Editing a minibinder against a Pseudomonas DUF1654 domain-containing protein

Target sequence: MPSPAFTTSKPSSSYESAGRRLQALIAAPSVQKVQAVTVARLDHESPEDWQRLLDEIGETSGVRVETLEGGTVRIGWREYCDA

Starting binder sequence: LNFSNKDVYLGMKEAEKPGKYIFMFYKIENGNKIIFWEKEVDEKDLWKNFLKYFKIRIELLKQQ

All structures here are predicted, and every binding outcome is computed from them rather than measured.

1. True or false: changing methionine 12 to glutamate and methionine 24 to phenylalanine weakens the starting binder? Prediction: False, it becomes a stronger binder. On the first strand, Met12 rests against target Gln23, which Glu12 only grazes. Position 24, on the second strand, has no lasting target contact with either side chain. Binder Arg57 newly packs against target Gln32, but the contacts do not clearly explain the gain. This mutant becomes the current lead, with both edits kept.

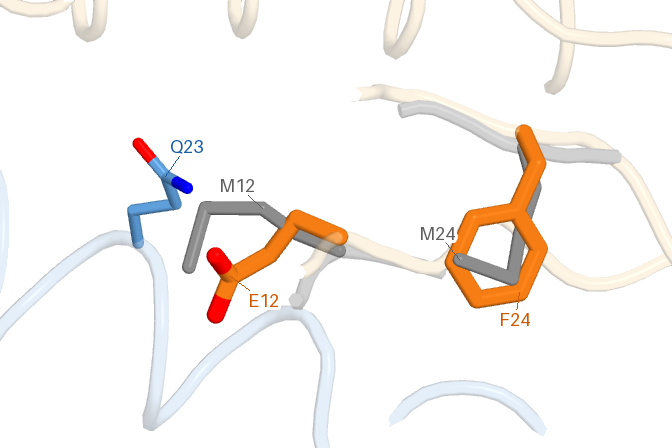
Methionine 12 to glutamate and methionine 24 to phenylalanine, with old side chains in gray, new ones in orange and target Gln23 in blue. These views use one predicted model apiece and draw its polar contacts as dashes; the discussion ignores those that don't recur across predictions.

2. Were the binder to carry phenylalanine 24 to leucine and tyrosine 53 to phenylalanine, how would it fare? Prediction: Likely on par with the current lead. Neither strand position 24 nor helix position 53 engages the target steadily, before or after, which may be why these hydrophobic replacements matter little. Neither is kept.

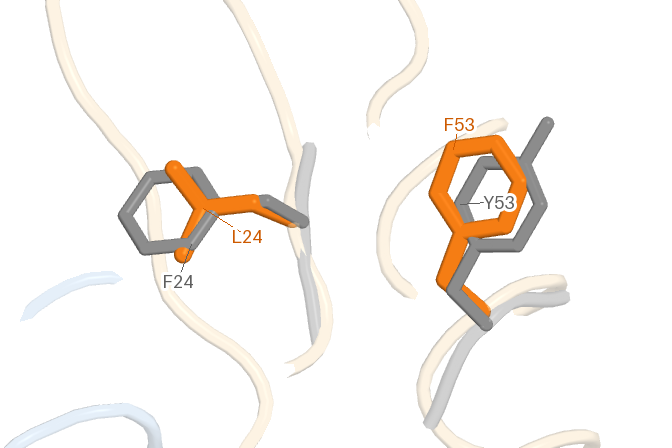
Phenylalanine 24 to leucine and tyrosine 53 to phenylalanine, with no target residue near enough to show.

3. Is it true, as my colleague thinks, that leucine 46 to methionine with phenylalanine 50 to isoleucine binds more poorly than the current lead? Prediction: Yes, far more poorly. In the binder's helix, Leu46 lies against target Arg20, and Phe50 against target Gln23 and Ile26. The mutant cannot be placed reliably on the target, so its contacts are unknown. Isoleucine may fail to cover the surface that the flat ring does, though either edit could be responsible. Both are dropped.

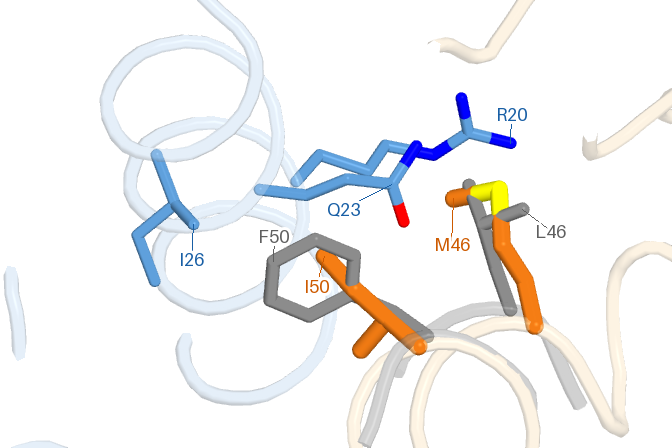
Leucine 46 to methionine and phenylalanine 50 to isoleucine, beside target Arg20, Gln23 and Ile26.

4. Does arginine 57 to histidine sacrifice binding strength? Prediction: No, strength improves. Arg57, in the binder's helix, packs against target Gln32 and hydrogen bonds to its backbone and side chain. His57 only brushes target Gln32 and Trp77, while binder Trp47 gains contact with target Tyr15. Perhaps the shorter side chain lets the helix settle better, outweighing the lost bonds. The edit joins the current lead.

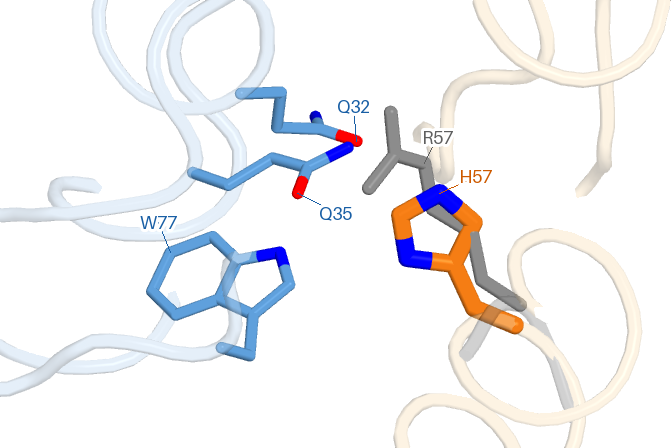
Arginine 57 to histidine, with target Gln32, Gln35 and Trp77.

5. Can you tell me whether the mutant with tyrosine 9 to valine and glutamine 64 to isoleucine gains or loses affinity? Prediction: It loses affinity. Tyr9, on the first strand, leans on target Gln32, which the shorter valine hardly reaches. At the binder's tail, Gln64 hydrogen bonds to target Glu79, something isoleucine's nonpolar side chain cannot do. Either loss could explain the decline, and the current lead stands.

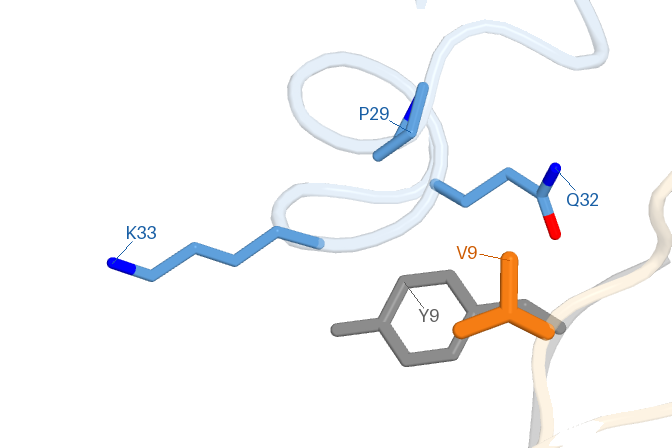
Tyrosine 9 to valine, near target Pro29, Gln32 and Lys33.

6. True or false: tryptophan 47 to glycine with lysine 55 to tyrosine makes a weaker binder? Prediction: True, it becomes much weaker. From the binder's helix, Trp47 nestles among target Tyr15, Gly19, Leu22, Gln23, Leu53 and Ile57 and hydrogen bonds to target Glu56. Binder Lys55 lies against target Thr60. No dependable bound arrangement emerges for the mutant. Glycine would leave the tryptophan's pocket empty and can destabilize a helix, a plausible cause that the paired edit leaves unproven. Neither is kept.

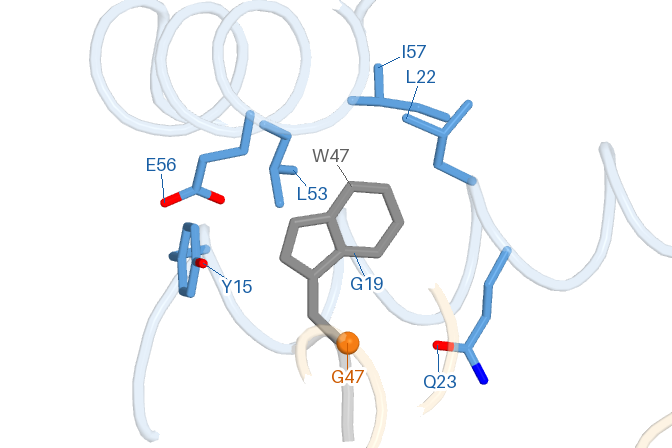
Tryptophan 47 to glycine, overlaid on the earlier pose among target Tyr15, Gly19, Leu22, Gln23, Leu53, Glu56 and Ile57.

7. Were the binder to carry tryptophan 47 to glutamine and leucine 51 to histidine, how would it fare? Prediction: Likely far worse than the current lead. Leu51 sits a helical turn from Trp47 and presses against target Glu56 and Ile57. The mutant's position on the target is too uncertain to assign contacts. Both edits put more polar groups on a largely hydrophobic face, where burying them is probably costly. Both are discarded.

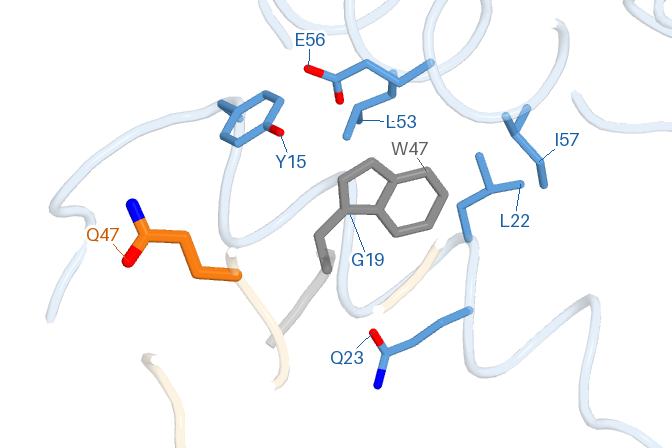
Tryptophan 47 to glutamine, overlaid on the earlier pose among target Tyr15, Gly19, Leu22, Gln23, Leu53, Glu56 and Ile57.

8. Is my colleague right that lysine 6 to arginine with isoleucine 58 to histidine binds more poorly than the current lead? Prediction: No, binding is comparable. In a binder loop, Lys6 grazes target Glu79, while Arg6 has no regular partner. In the helix, Ile58 packs against target Trp77, and His58 keeps that contact while adding target Tyr80. A histidine ring seems an adequate substitute beside these aromatic residues. The current lead is unchanged.

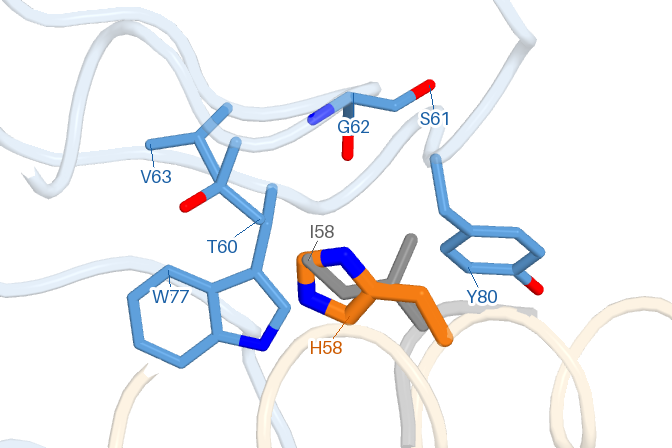
Isoleucine 58 to histidine, with target residues including Thr60, Val63, Trp77 and Tyr80.

9. Does pairing tyrosine 21 to leucine with leucine 46 to alanine sacrifice binding strength? Prediction: No, strength improves. Tyr21, on the second strand, packs against and hydrogen bonds to target Arg20, and helix residue Leu46 meets target Arg20 and Gln23. The smaller replacements only skim those residues, but binder Glu43 now packs against target Arg20, and binder Glu12 against target Ala24. Less bulk may let these neighbors move closer, though neither edit can be credited alone. Both enter the current lead.

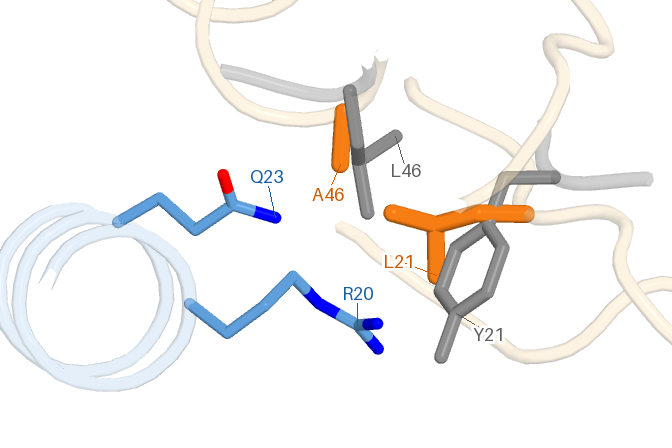
Tyrosine 21 to leucine and leucine 46 to alanine, beside target Arg20 and Gln23.

10. Does the lysine 27 to isoleucine mutant gain or lose affinity? Prediction: Neither; affinity is about the same. This second-strand position makes no sustained target contact in either form. Elsewhere, binder Tyr9 picks up target Pro29, while binder Glu12 and Phe23 lose their packing against target Ala24 and Gln23, respectively. These shifts appear to add up to little, and the edit is left out.

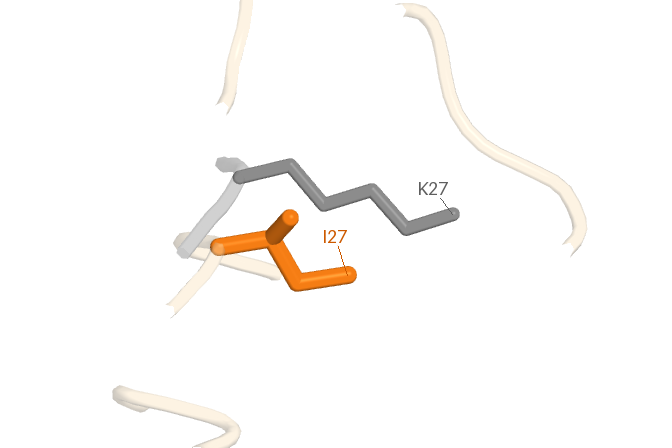
Lysine 27 to isoleucine, with no target residue close enough to draw.

11. True or false: aspartate 42 to serine with phenylalanine 54 to isoleucine makes a weaker binder? Prediction: True, and by a large margin. Phe54 reaches from the binder's helix into a hydrophobic cluster of target Ile26, Ile57, Val63 and Trp77, whereas Ile54 makes only glancing contact with target Ile26 and Thr60. Position 42, on the third strand, has no stable target contact either way, so the missing ring is the likelier cause. A new hydrogen bond from binder Glu12 to the backbone of target Ala24 evidently does not compensate. Both edits are dropped.

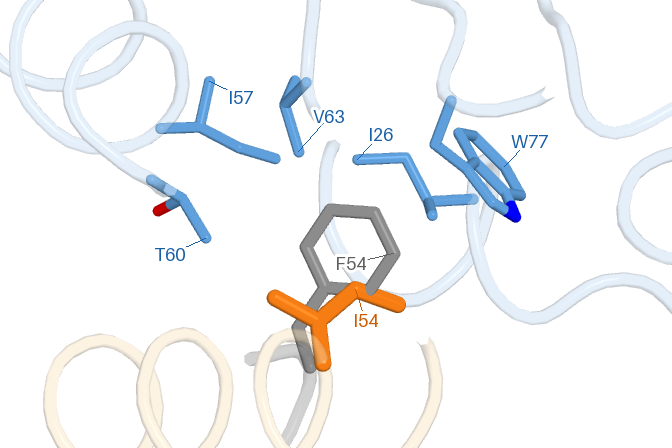
Phenylalanine 54 to isoleucine, among target Ile26, Ile57, Thr60, Val63 and Trp77.

12. Were the binder to carry lysine 6 to arginine alone, how would it fare? Prediction: Likely level with the current lead. The edit preserves a positive charge in a loop, and neither side chain holds on to the target, so there is little to gain or lose. Lys6 stays.

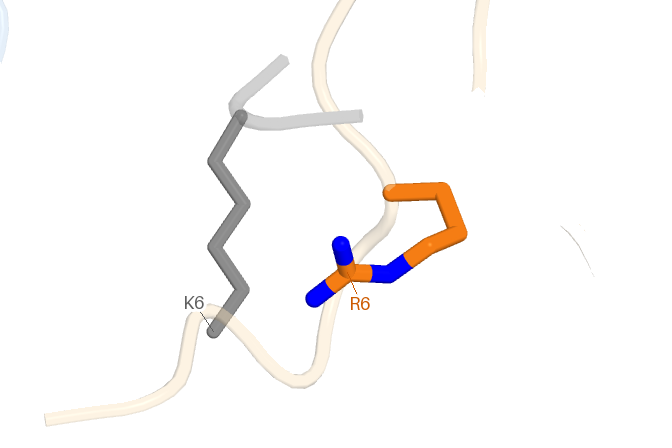
Lysine 6 to arginine, with the old binder overlaid on the new pose and no target residue near enough to show.

13. Is it true, as my colleague suspects, that lysine 6 to arginine with tyrosine 9 to arginine binds more poorly than the current lead? Prediction: No, binding is comparable. Arg9 lies along target Gln32 and Lys33 as Tyr9 does, its long side chain perhaps standing in for the ring. Binder Arg6 comes near target Arg78, but these like charges bring no evident net penalty. Neither edit is adopted.

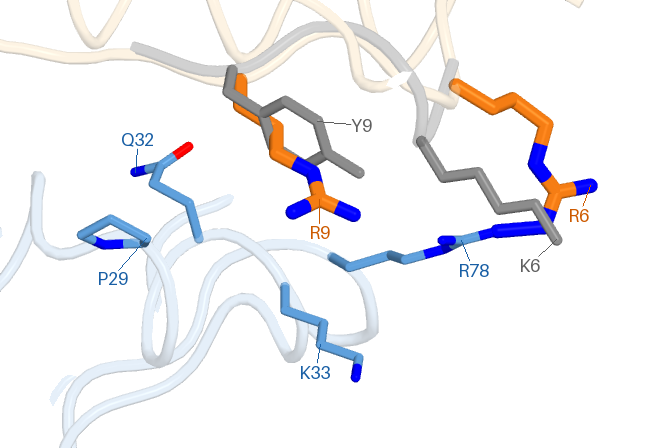
Tyrosine 9 to arginine and lysine 6 to arginine, with target Pro29, Gln32, Lys33 and Arg78.

14. Does leucine 51 to tyrosine with lysine 62 to threonine sacrifice binding strength? Prediction: Yes, a great deal of it. Tyr51 retains leucine's packing against target Glu56 and Ile57 and adds hydrogen bonds to the target's Glu56 backbone and Thr60. Further along the helix, Thr62 scarcely reaches target Tyr80, where Lys62 rests. Binder Trp47 also loses its hydrogen bond to target Glu56. Binder Glu12 and Glu43 stop packing against target Ala24 and Arg20, although binder Ala46 gains contact with the latter. The bulkier tyrosine may shift the helix, or the shortened residue 62 may be at fault. The current lead stands.

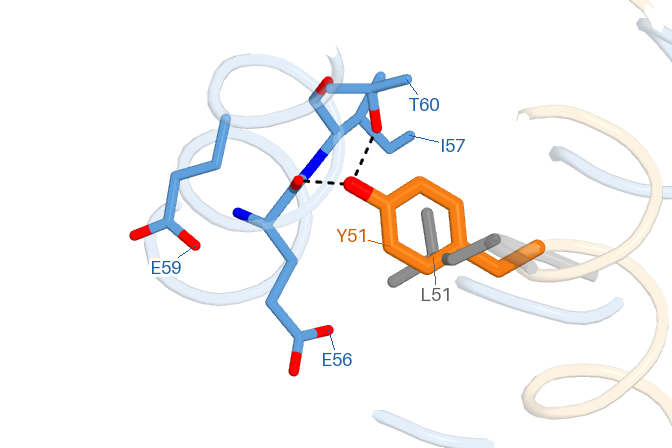
Leucine 51 to tyrosine, beside target Glu56, Ile57, Glu59 and Thr60.

15. Can you tell me whether phenylalanine 50 to histidine with phenylalanine 54 to valine gains or loses affinity? Prediction: It loses affinity heavily. His50 preserves phenylalanine's contacts with target Gln23 and Ile26, though with a more polar ring. Val54 gives up the packing in the hydrophobic cluster and merely brushes target Thr60 and Val63. Binder Glu12 also parts from target Ala24, and binder Trp47 from target Tyr15. As with isoleucine, an underfilled pocket at position 54 is a likely cause, but His50 may contribute. Neither edit is kept.

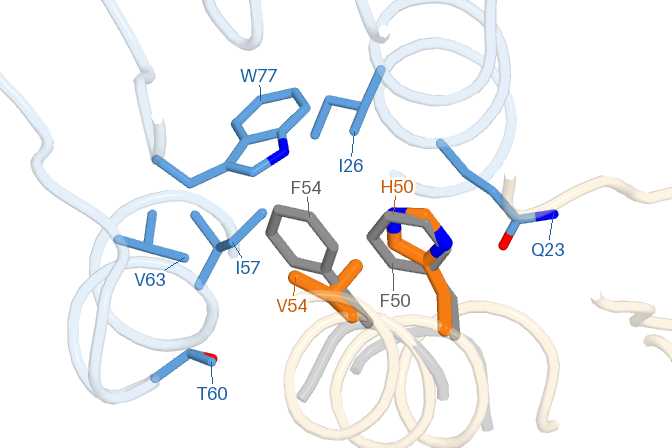
Phenylalanine 50 to histidine and phenylalanine 54 to valine, with target Gln23, Ile26, Ile57, Thr60, Val63 and Trp77.

16. True or false: tyrosine 9 to arginine alone makes a weaker binder? Prediction: False; binding barely shifts. Both side chains extend from the first strand to target Gln32 and Lys33, suggesting that reach matters more here than an aromatic ring. The current lead keeps Tyr9.

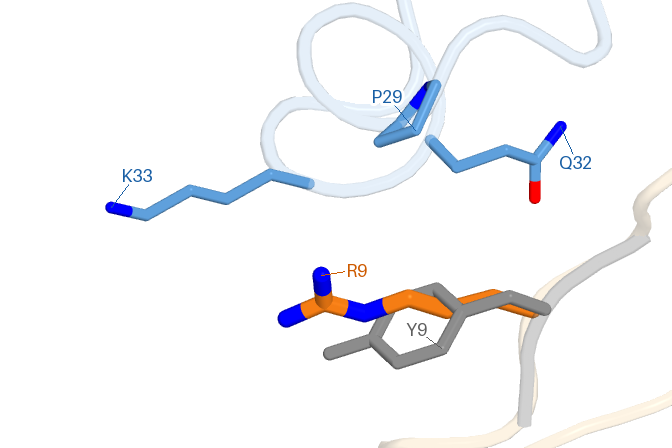
Tyrosine 9 to arginine, near target Pro29, Gln32 and Lys33.

The best design overall is mutant 9, which has a confidently modelled interface and is predicted to bind far better than the starting binder. It carries methionine 12 to glutamate, tyrosine 21 to leucine, methionine 24 to phenylalanine, leucine 46 to alanine and arginine 57 to histidine.

Final binder sequence: LNFSNKDVYLGEKEAEKPGKLIFFFYKIENGNKIIFWEKEVDEKDAWKNFLKYFKIHIELLKQQ

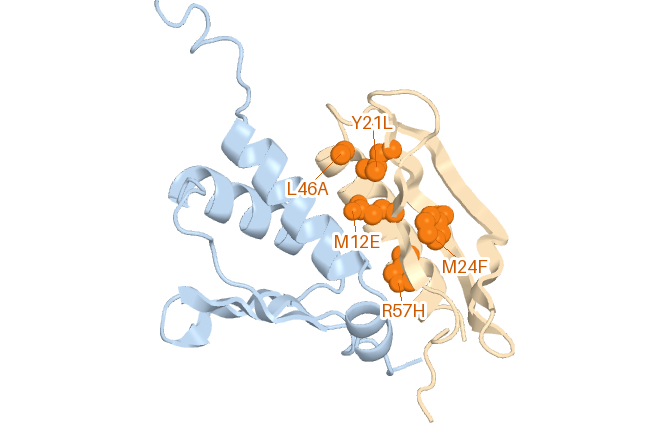
The whole final complex, with the target in pale blue, the binder in pale orange and side chains that differ from the start as orange spheres.

What does this target want from a binder? The predictions favor a helix with a large hydrophobic face. That means Trp47 in the pocket by target Leu22 and Leu53, hydrogen bonded to target Glu56; Phe50 against target Gln23 and Ile26; Leu51 against target Glu56 and Ile57; and Phe54 among target Ile26, Ile57, Val63 and Trp77. Further along, binder Ile58 and Lys62 cover the target's Trp77 and Tyr80 patch, with histidine tolerated at position 58.

Around this face, they favor the smaller pair Leu21 and Ala46 near target Arg20, which forms a salt bridge with binder Glu43. Histidine is preferred to arginine at binder position 57, and in the final model both it and the backbone of binder Leu10 hydrogen bond to target Gln32. Binder Glu12, favored together with Phe24, hydrogen bonds to target Gln23, and binder position 9 accepts either tyrosine or arginine.

The predictions disfavor smaller or more polar residues at binder positions 47, 50 and 54, and histidine or tyrosine at 51, although all of these were tried in paired edits. Extra hydrogen bonds do not appear to make up for disturbing that packing.